# Designing a nanobody against a RusA family endodeoxyribonuclease

The target is a RusA family crossover junction endodeoxyribonuclease from Micrococcaceae.

Target sequence: MRDLTFFVPGKAAAQGSKKHVGRGVMVEMSKDLPAWRAAVARAARDAYTGDHAIDAPVSVALTVYIQKPKTTKFRHYPAGPPDADKLQRGCGDALTASGVIRDDARIVHWDAWKRWATDDTPPGALITITTLEEA

Starting nanobody sequence: QVQLVESGGRLVQTGGSLRLSCAASGDTSSINAMGWFRQAPGKEREFVAAIFTRSGGAYYADSVAGRFTISRDNAKNTVALQMNSLKPEDTAIYYCAAFLGKGIGKFDNYWGQGTQVTVSS

Modelled complex:
Amino acid sequence: MRDLTFFVPGKAAAQGSKKHVGRGVMVEMSKDLPAWRAAVARAARDAYTGDHAIDAPVSVALTVYIQKPKTTKFRHYPAGPPDADKLQRGCGDALTASGVIRDDARIVHWDAWKRWATDDTPPGALITITTLEEA
Amino acid sequence: QVQLVESGGRLVQTGGSLRLSCAASGDTSSINAMGWFRQAPGKEREFVAAIFTRSGGAYYADSVAGRFTISRDNAKNTVALQMNSLKPEDTAIYYCAAFLGKGIGKFDNYWGQGTQVTVSS
């Protein structure tokens, strides 16, 4: 199978967001981050039936559906936190931690979106991993 | 196609407990995750909890973590949500959901009819 697609329901949290808590220590700003990353890793592991990590070039498509707040100046696109690039980093880390891909370096292409969740696309992340064929 | 039927919603007092159940039938073999969402009057639908069907791993919204437990009975294709220490803010229609990835940029999702949970002061 050249691709693997799965949905991770829930509230996505960004990797790399931190706040300073004194004594020079940085702490992740989102308290949901460890749980979200674990959820992505578990979902990926559940969806992948191979015995060995994918050790080939892959393309990853990531769409994060974010619950629209009651008030926002951004009516059509979720142009606030979490940051799309940080969601990508968290996804890549989760895919590697799950054992589905051998290494983040295998990801040669990202197609990433943040979108508002709707009735048809509830909060969560839709992830597709496509194993690229050699020319 | 997948059919989902929830049960167990009712009126309970603050601090009480309630167990919701969701039975899945039809073509359930491709479902990668099942879970619960809720919607209170005048609010947007929000995620509550999910369970991944092969591993049984669970993920919770921060607002319910430590109070709610999602579980799955693999033999019966049922998912349960044990809700403890209920608060008035938990009042909502609770929807069971099932998810299946389908090609790039697409997924199927299936929803139950909803079951009303009301937590009185």

All structures and effects on binding are computed predictions, and none has been measured in an experiment.

Trial 1. The substitution G57R, in the binder's CDR2, ranks worse than the starting design, which serves as the baseline. Glycine only grazes the target's helical residue R42, whereas arginine packs against it and brings two positive charges together. Repulsion probably outweighs the added contact. The binder's A50 also loses its packing against target P9.

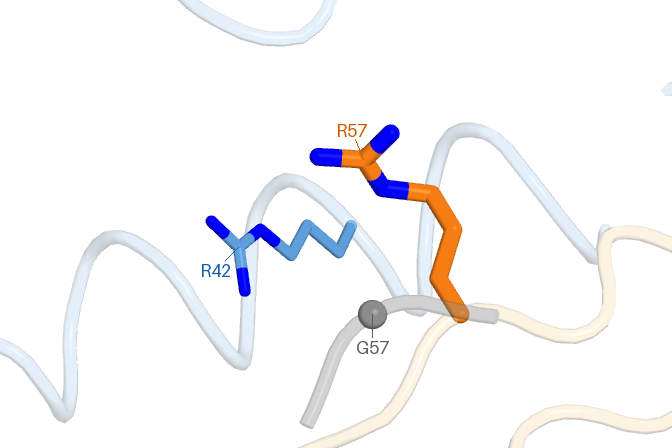
G57R beside target R42, with the old side chain in gray, the new one in orange and the target in blue. Here and below, any dashes link polar atoms that lie close in one sampled model; the text counts only contacts that most of the models share.

Trial 2. R54H, also in CDR2, is disfavored by the calculation. Histidine still packs against target D46 and keeps the hydrogen bond made by the binder's main chain, but the bond from the arginine side chain to the D46 backbone disappears. The shorter histidine seems unable to reach that partner, and R54 stays.

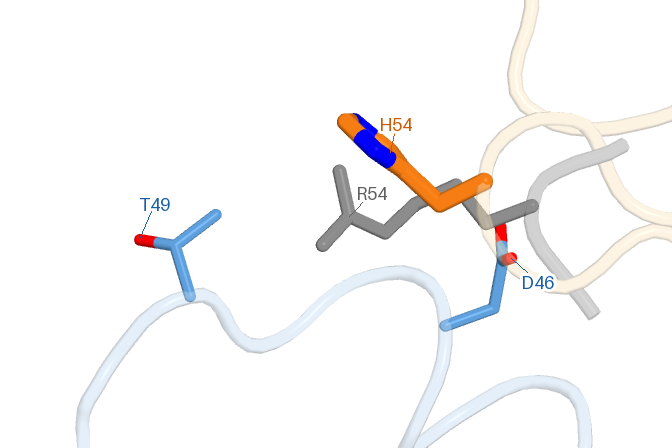
R54H with target residues D46 and T49.

Trial 3. With G103P in CDR3, the nanobody is predicted to bind far worse. The glycine backbone hydrogen-bonds to T5 on a target strand, while proline makes only a glancing contact with target D3. Elsewhere, binder S55 loses its side-chain bond to target D46, and binder I104 leaves target T128. Proline lacks an amide hydrogen and restricts backbone angles, so it may force the loop into an unsuitable shape.

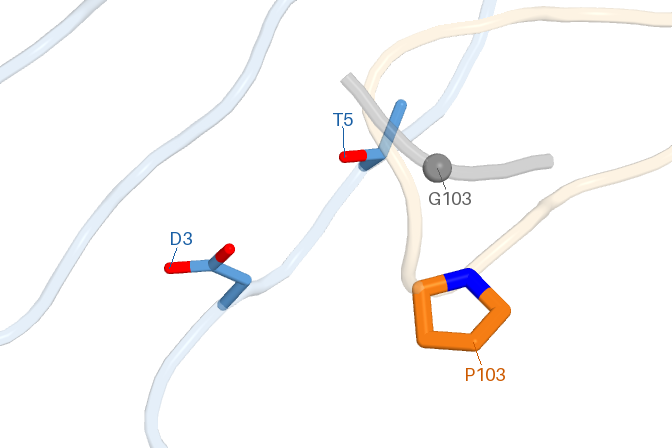
G103P near target D3 and T5, with the old binder laid onto the new pose.

Trial 4. G101I, in CDR3, ranks better and becomes the baseline. Where glycine scarcely reaches the target's strand residues T5 and F6, isoleucine packs against both. Its branched hydrocarbon plausibly suits the threonine methyl group and the phenylalanine ring. Other binder contacts adjust as well: F52 gains packing on target P9, S55 gains packing on target D46, I104 shifts from target T128 to D3, and N109 loses its bond to the backbone of target D120.

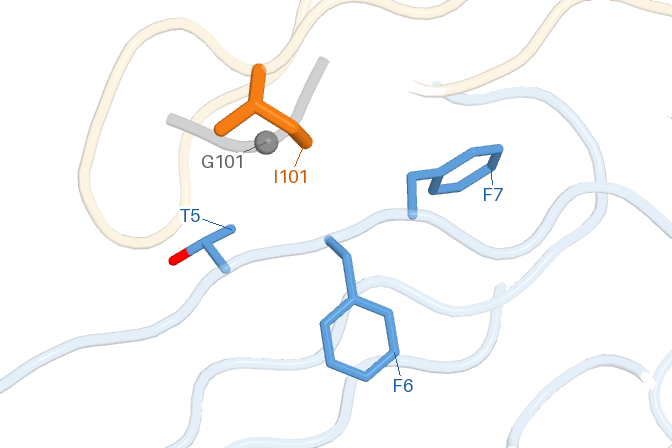
G101I with target residues T5, F6 and F7.

Trial 5. The CDR2 substitution S55T leaves the ranking about the same and is not carried forward. Threonine retains a hydroxyl group and reproduces serine's packing and its main-chain and side-chain hydrogen bonds with target D46. The neighboring binder residue R54 gains bonds to the backbones of target R45 and Y48 and packs against T49, but these additions bring no evident advantage.

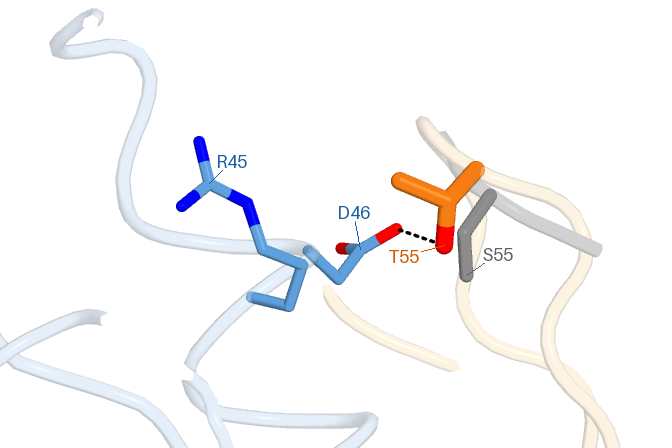
S55T beside target R45 and D46.

Trial 6. F107L, in CDR3, is predicted to bind about as well as the baseline, which keeps F107. Phenylalanine spans target F7, Y65, T121, P122 and L126, while leucine reaches only F7 and L126. Binder N109 also loses a bond to the backbone of target D119. The tolerance of these losses suggests that a hydrophobic side chain fitting well against F7 and L126 supplies much of what this position needs.

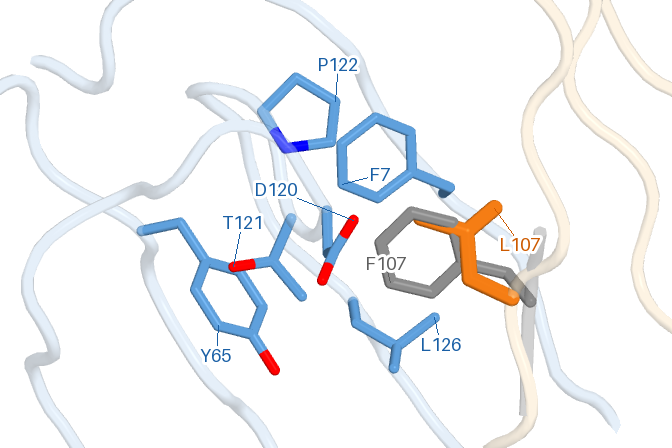
F107L among target F7, Y65, D120, T121, P122 and L126.

Trial 7. The calculation strongly disfavors A50F in CDR2. Alanine packs its methyl group against target P9, but the phenylalanine variant cannot be placed reliably on the target, so there are no trustworthy new contacts to compare. One reasonable inference is that the space beside P9 is too small for an aromatic ring.

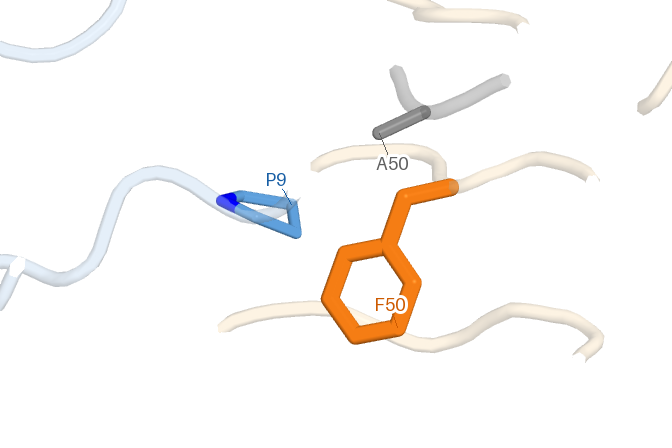
A50F with target residue P9.

Trial 8. I101L, in CDR3, ranks far worse. Both isomers pack against target T5 and F6, and the visible loss lies elsewhere, between binder F52 and target R42. The local contacts do not explain so large an effect. Isoleucine branches closer to the backbone than leucine does and may hold the loop in a more suitable shape, so even this conservative exchange cannot be assumed harmless.

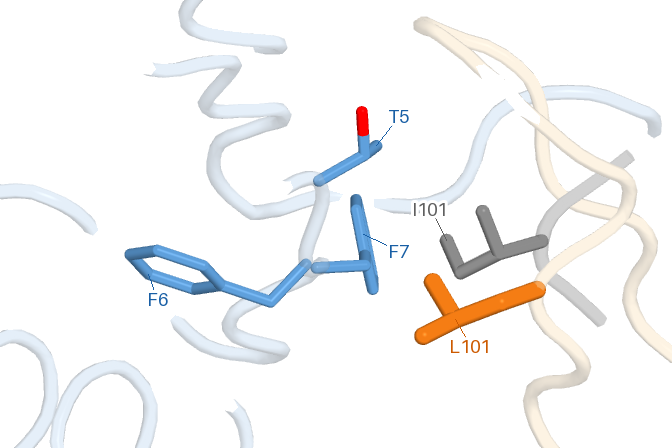
I101L beside target T5, F6 and F7.

Trial 9. A nanobody carrying Y59R in CDR2 is predicted to bind much worse. Tyrosine lies against A35, W36 and A39 of a target helix. Arginine keeps W36 and A39, loses A35 and hydrogen-bonds to the backbones of target P9 and K11, while binder W111 gains a bond to the backbone of target D119. The new bonds apparently cannot replace the fit of a flat ring on this nonpolar surface.

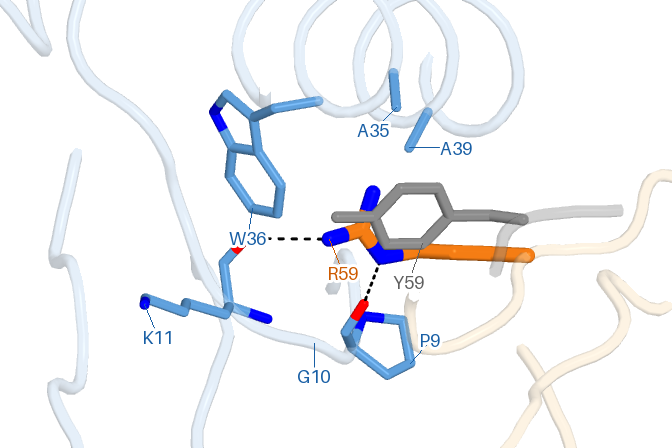
Y59R with target P9, G10, K11, A35, W36 and A39.

Trial 10. G103Y, in CDR3, is disfavored by the calculation. In the present baseline, G103 only brushes target T5, and tyrosine does no more despite its size. Contacts therefore offer no explanation. The ring may limit the loop's freedom or remain exposed to solvent without any packing to compensate.

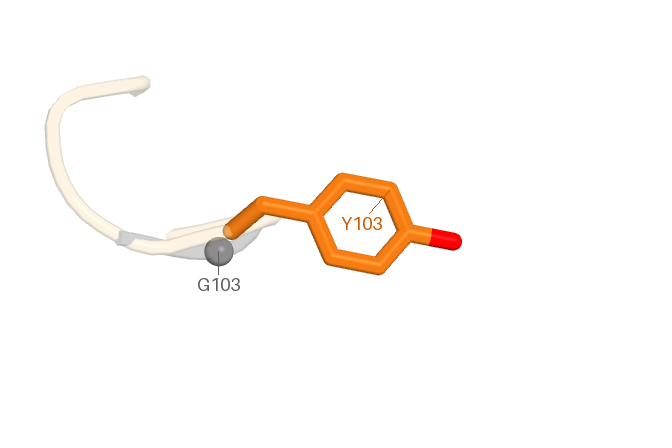
G103Y, with no target residue close enough to be drawn.

Trial 11. The CDR1 substitution N32I ranks far worse than the baseline. Asparagine hydrogen-bonds to the backbone of target F7, while isoleucine, whose side chain cannot form such a bond, merely grazes target F7 and D46. Binder E44 gains packing on target P69 and binder W111 bonds to the backbone of target D119, without rescuing the design. The target strand probably needs a polar partner here.

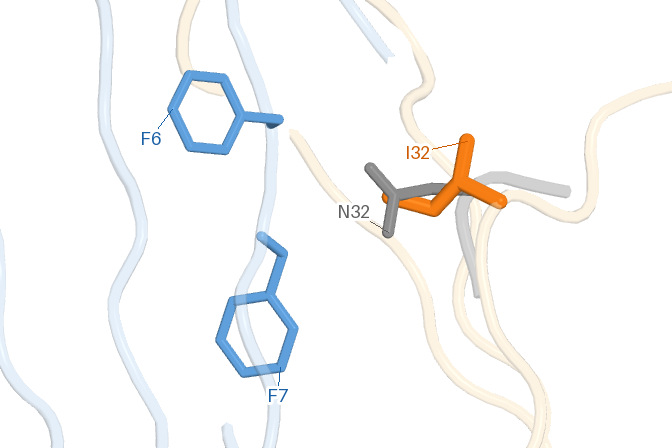
N32I near target F6 and F7.

Trial 12. G105N, in CDR3, makes essentially no difference to predicted binding, and the baseline stands. Asparagine preserves glycine's backbone bond to target T5 and adds packing and both backbone and side-chain bonds with target T128. Binder N109 meanwhile switches its bond from the backbone of target D119 to that of D120. The cost of removing water from the polar groups may cancel the benefit of pairing them.

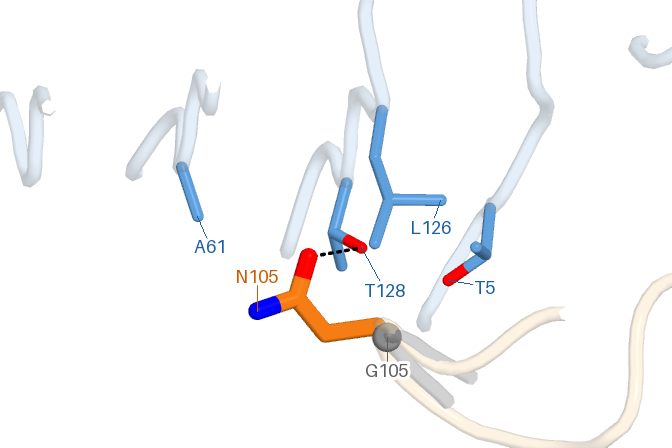
G105N with target residues T5, A61, L126 and T128.

Trial 13. N109T, in CDR3, is favored by the calculation and joins G101I in the baseline. Asparagine bonds to the backbone of target D119 and packs against D120 and P122. Threonine bonds to the D120 backbone instead and keeps P122, while binder W111 takes up a bond to the D119 backbone and binder F37 loses contact with target P123. The compact threonine may fit this target loop more comfortably, allowing both backbone sites to be engaged.

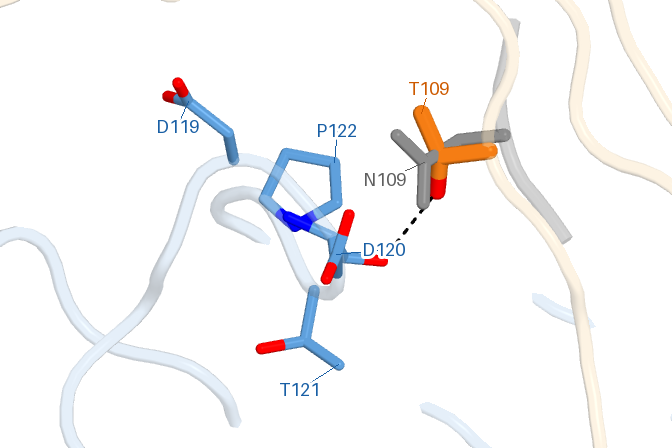
N109T beside target D119, D120, T121 and P122.

Trial 14. With F107P in CDR3, the design ranks far worse than the new baseline. Proline still touches target F7, T121 and L126 but gives up Y65 and P122. Leucine loses those contacts too without penalty, so distortion of the loop backbone is the likelier cause. Consistent with this, binder I104 leaves target D3, binder G105 loses its backbone bond to target T5, and binder A50 parts from target P9.

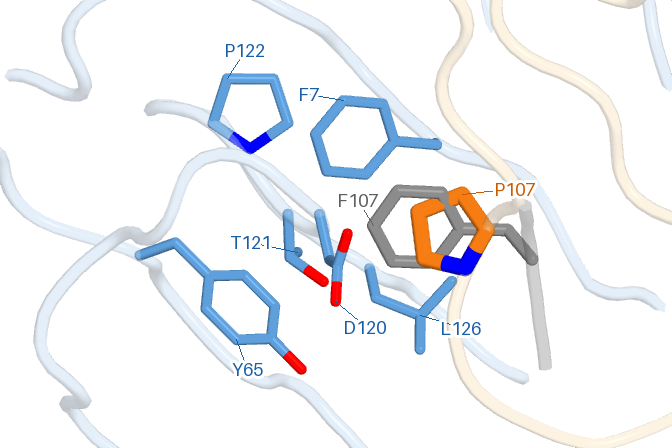
F107P among target F7, Y65, D120, T121, P122 and L126.

Trial 15. A58P, in CDR2, is neither favored nor disfavored, and alanine is retained. Alanine lies at the edge of contact with target R42, whereas the proline variant forms a backbone hydrogen bond to it. Binder R54 gains a bond to the backbone of target A47, and binder F107 loses target P122. The main chain here can apparently accommodate proline's ring, which shows how much the cost of rigidity depends on position.

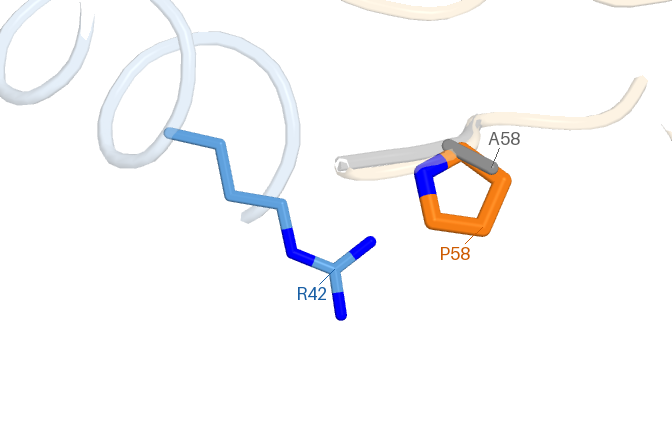
A58P with target residue R42.

Trial 16. G103N, in CDR3, ranks about level with the baseline and is not adopted. Like glycine, asparagine only skims target T5, although binder I104 gains packing on target L4. Asparagine can adopt some of the unusual backbone angles open to glycine. That could explain why it is tolerated where tyrosine and proline are disfavored, if this position mainly shapes the loop.

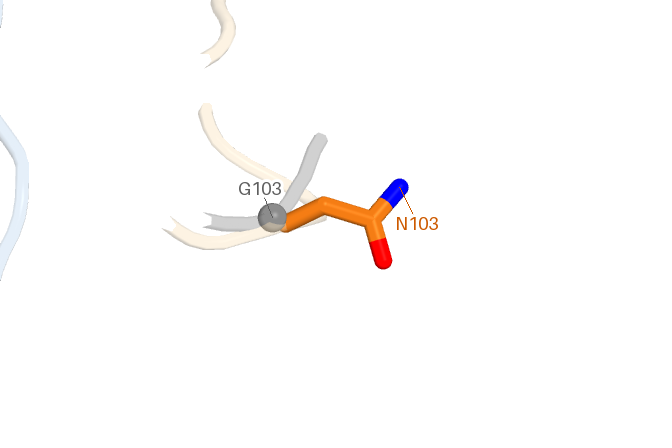
G103N, with no target residue near enough to appear.

Trial 17. The CDR2 substitution G57S leaves predicted binding about unchanged, so glycine stays. Serine turns a marginal contact with target R42 into packing. Binder G42 gains a backbone bond to target K70, and binder Y59 bonds to the backbone of target P9 but leaves A35. Binder A50 and F52 both lose their packing on P9. Because the A50 contact also disappears with G57R, arginine's charge or bulk is the more plausible source of that earlier penalty.

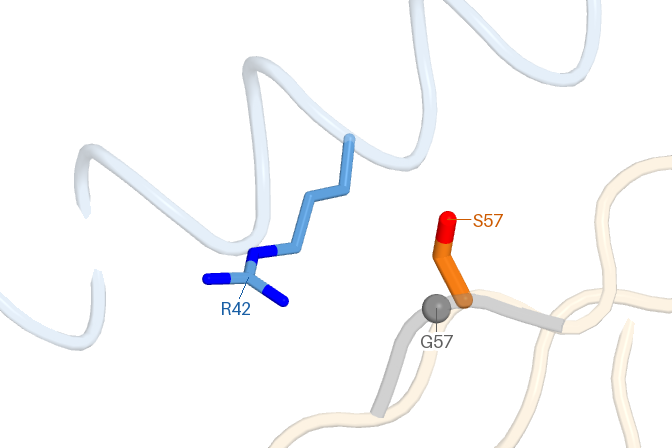
G57S beside target R42.

The best design carries G101I and N109T. It is predicted to bind far better than the starting nanobody, and its interface is modeled with confidence.

Final nanobody sequence: QVQLVESGGRLVQTGGSLRLSCAASGDTSSINAMGWFRQAPGKEREFVAAIFTRSGGAYYADSVAGRFTISRDNAKNTVALQMNSLKPEDTAIYYCAAFLIKGIGKFDTYWGQGTQVTVSS

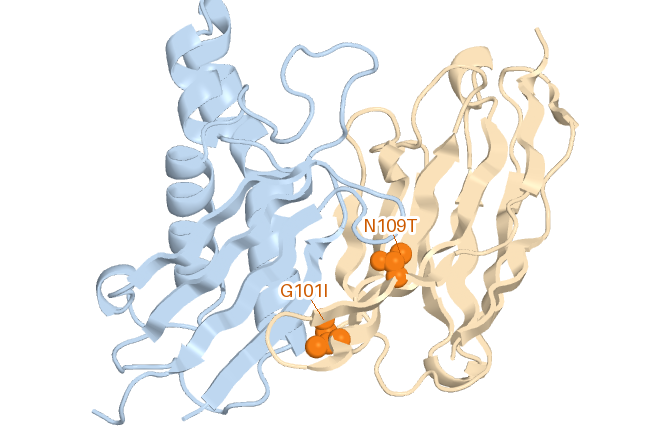
The whole final complex, with the target in pale blue, the binder in pale orange and the side chains introduced by G101I and N109T as orange spheres.

The predictions favor a binder that covers the target's nonpolar surface from T5 to P9 and around P122 while pairing with nearby backbone groups. In CDR3, this means isoleucine at 101 against target T5 and F6, threonine at 109 against target D120 and P122, and phenylalanine or leucine at 107 against target F7 and L126. Binder F37, F47, F52, F99 and W111 add aromatic packing around target P9 and P122, although no trial tests them.

Outside CDR3, the calculation prefers the binder's polar N32 at the backbone of target F7, its small A50 beside target P9, and its aromatic Y59 on target A35, W36 and A39. Target D46 is well served by arginine at binder position 54 and a small hydroxyl side chain at 55.

The predictions argue against a bulky ring at binder position 50 or 103, arginine at 57 or 59, histidine at 54, isoleucine at 32, leucine at 101, and proline at 103 or 107. Extra hydrogen bonds do not by themselves improve the ranking, and the favored side chains appear to be those that fit the local surface while letting CDR3 keep a suitable shape.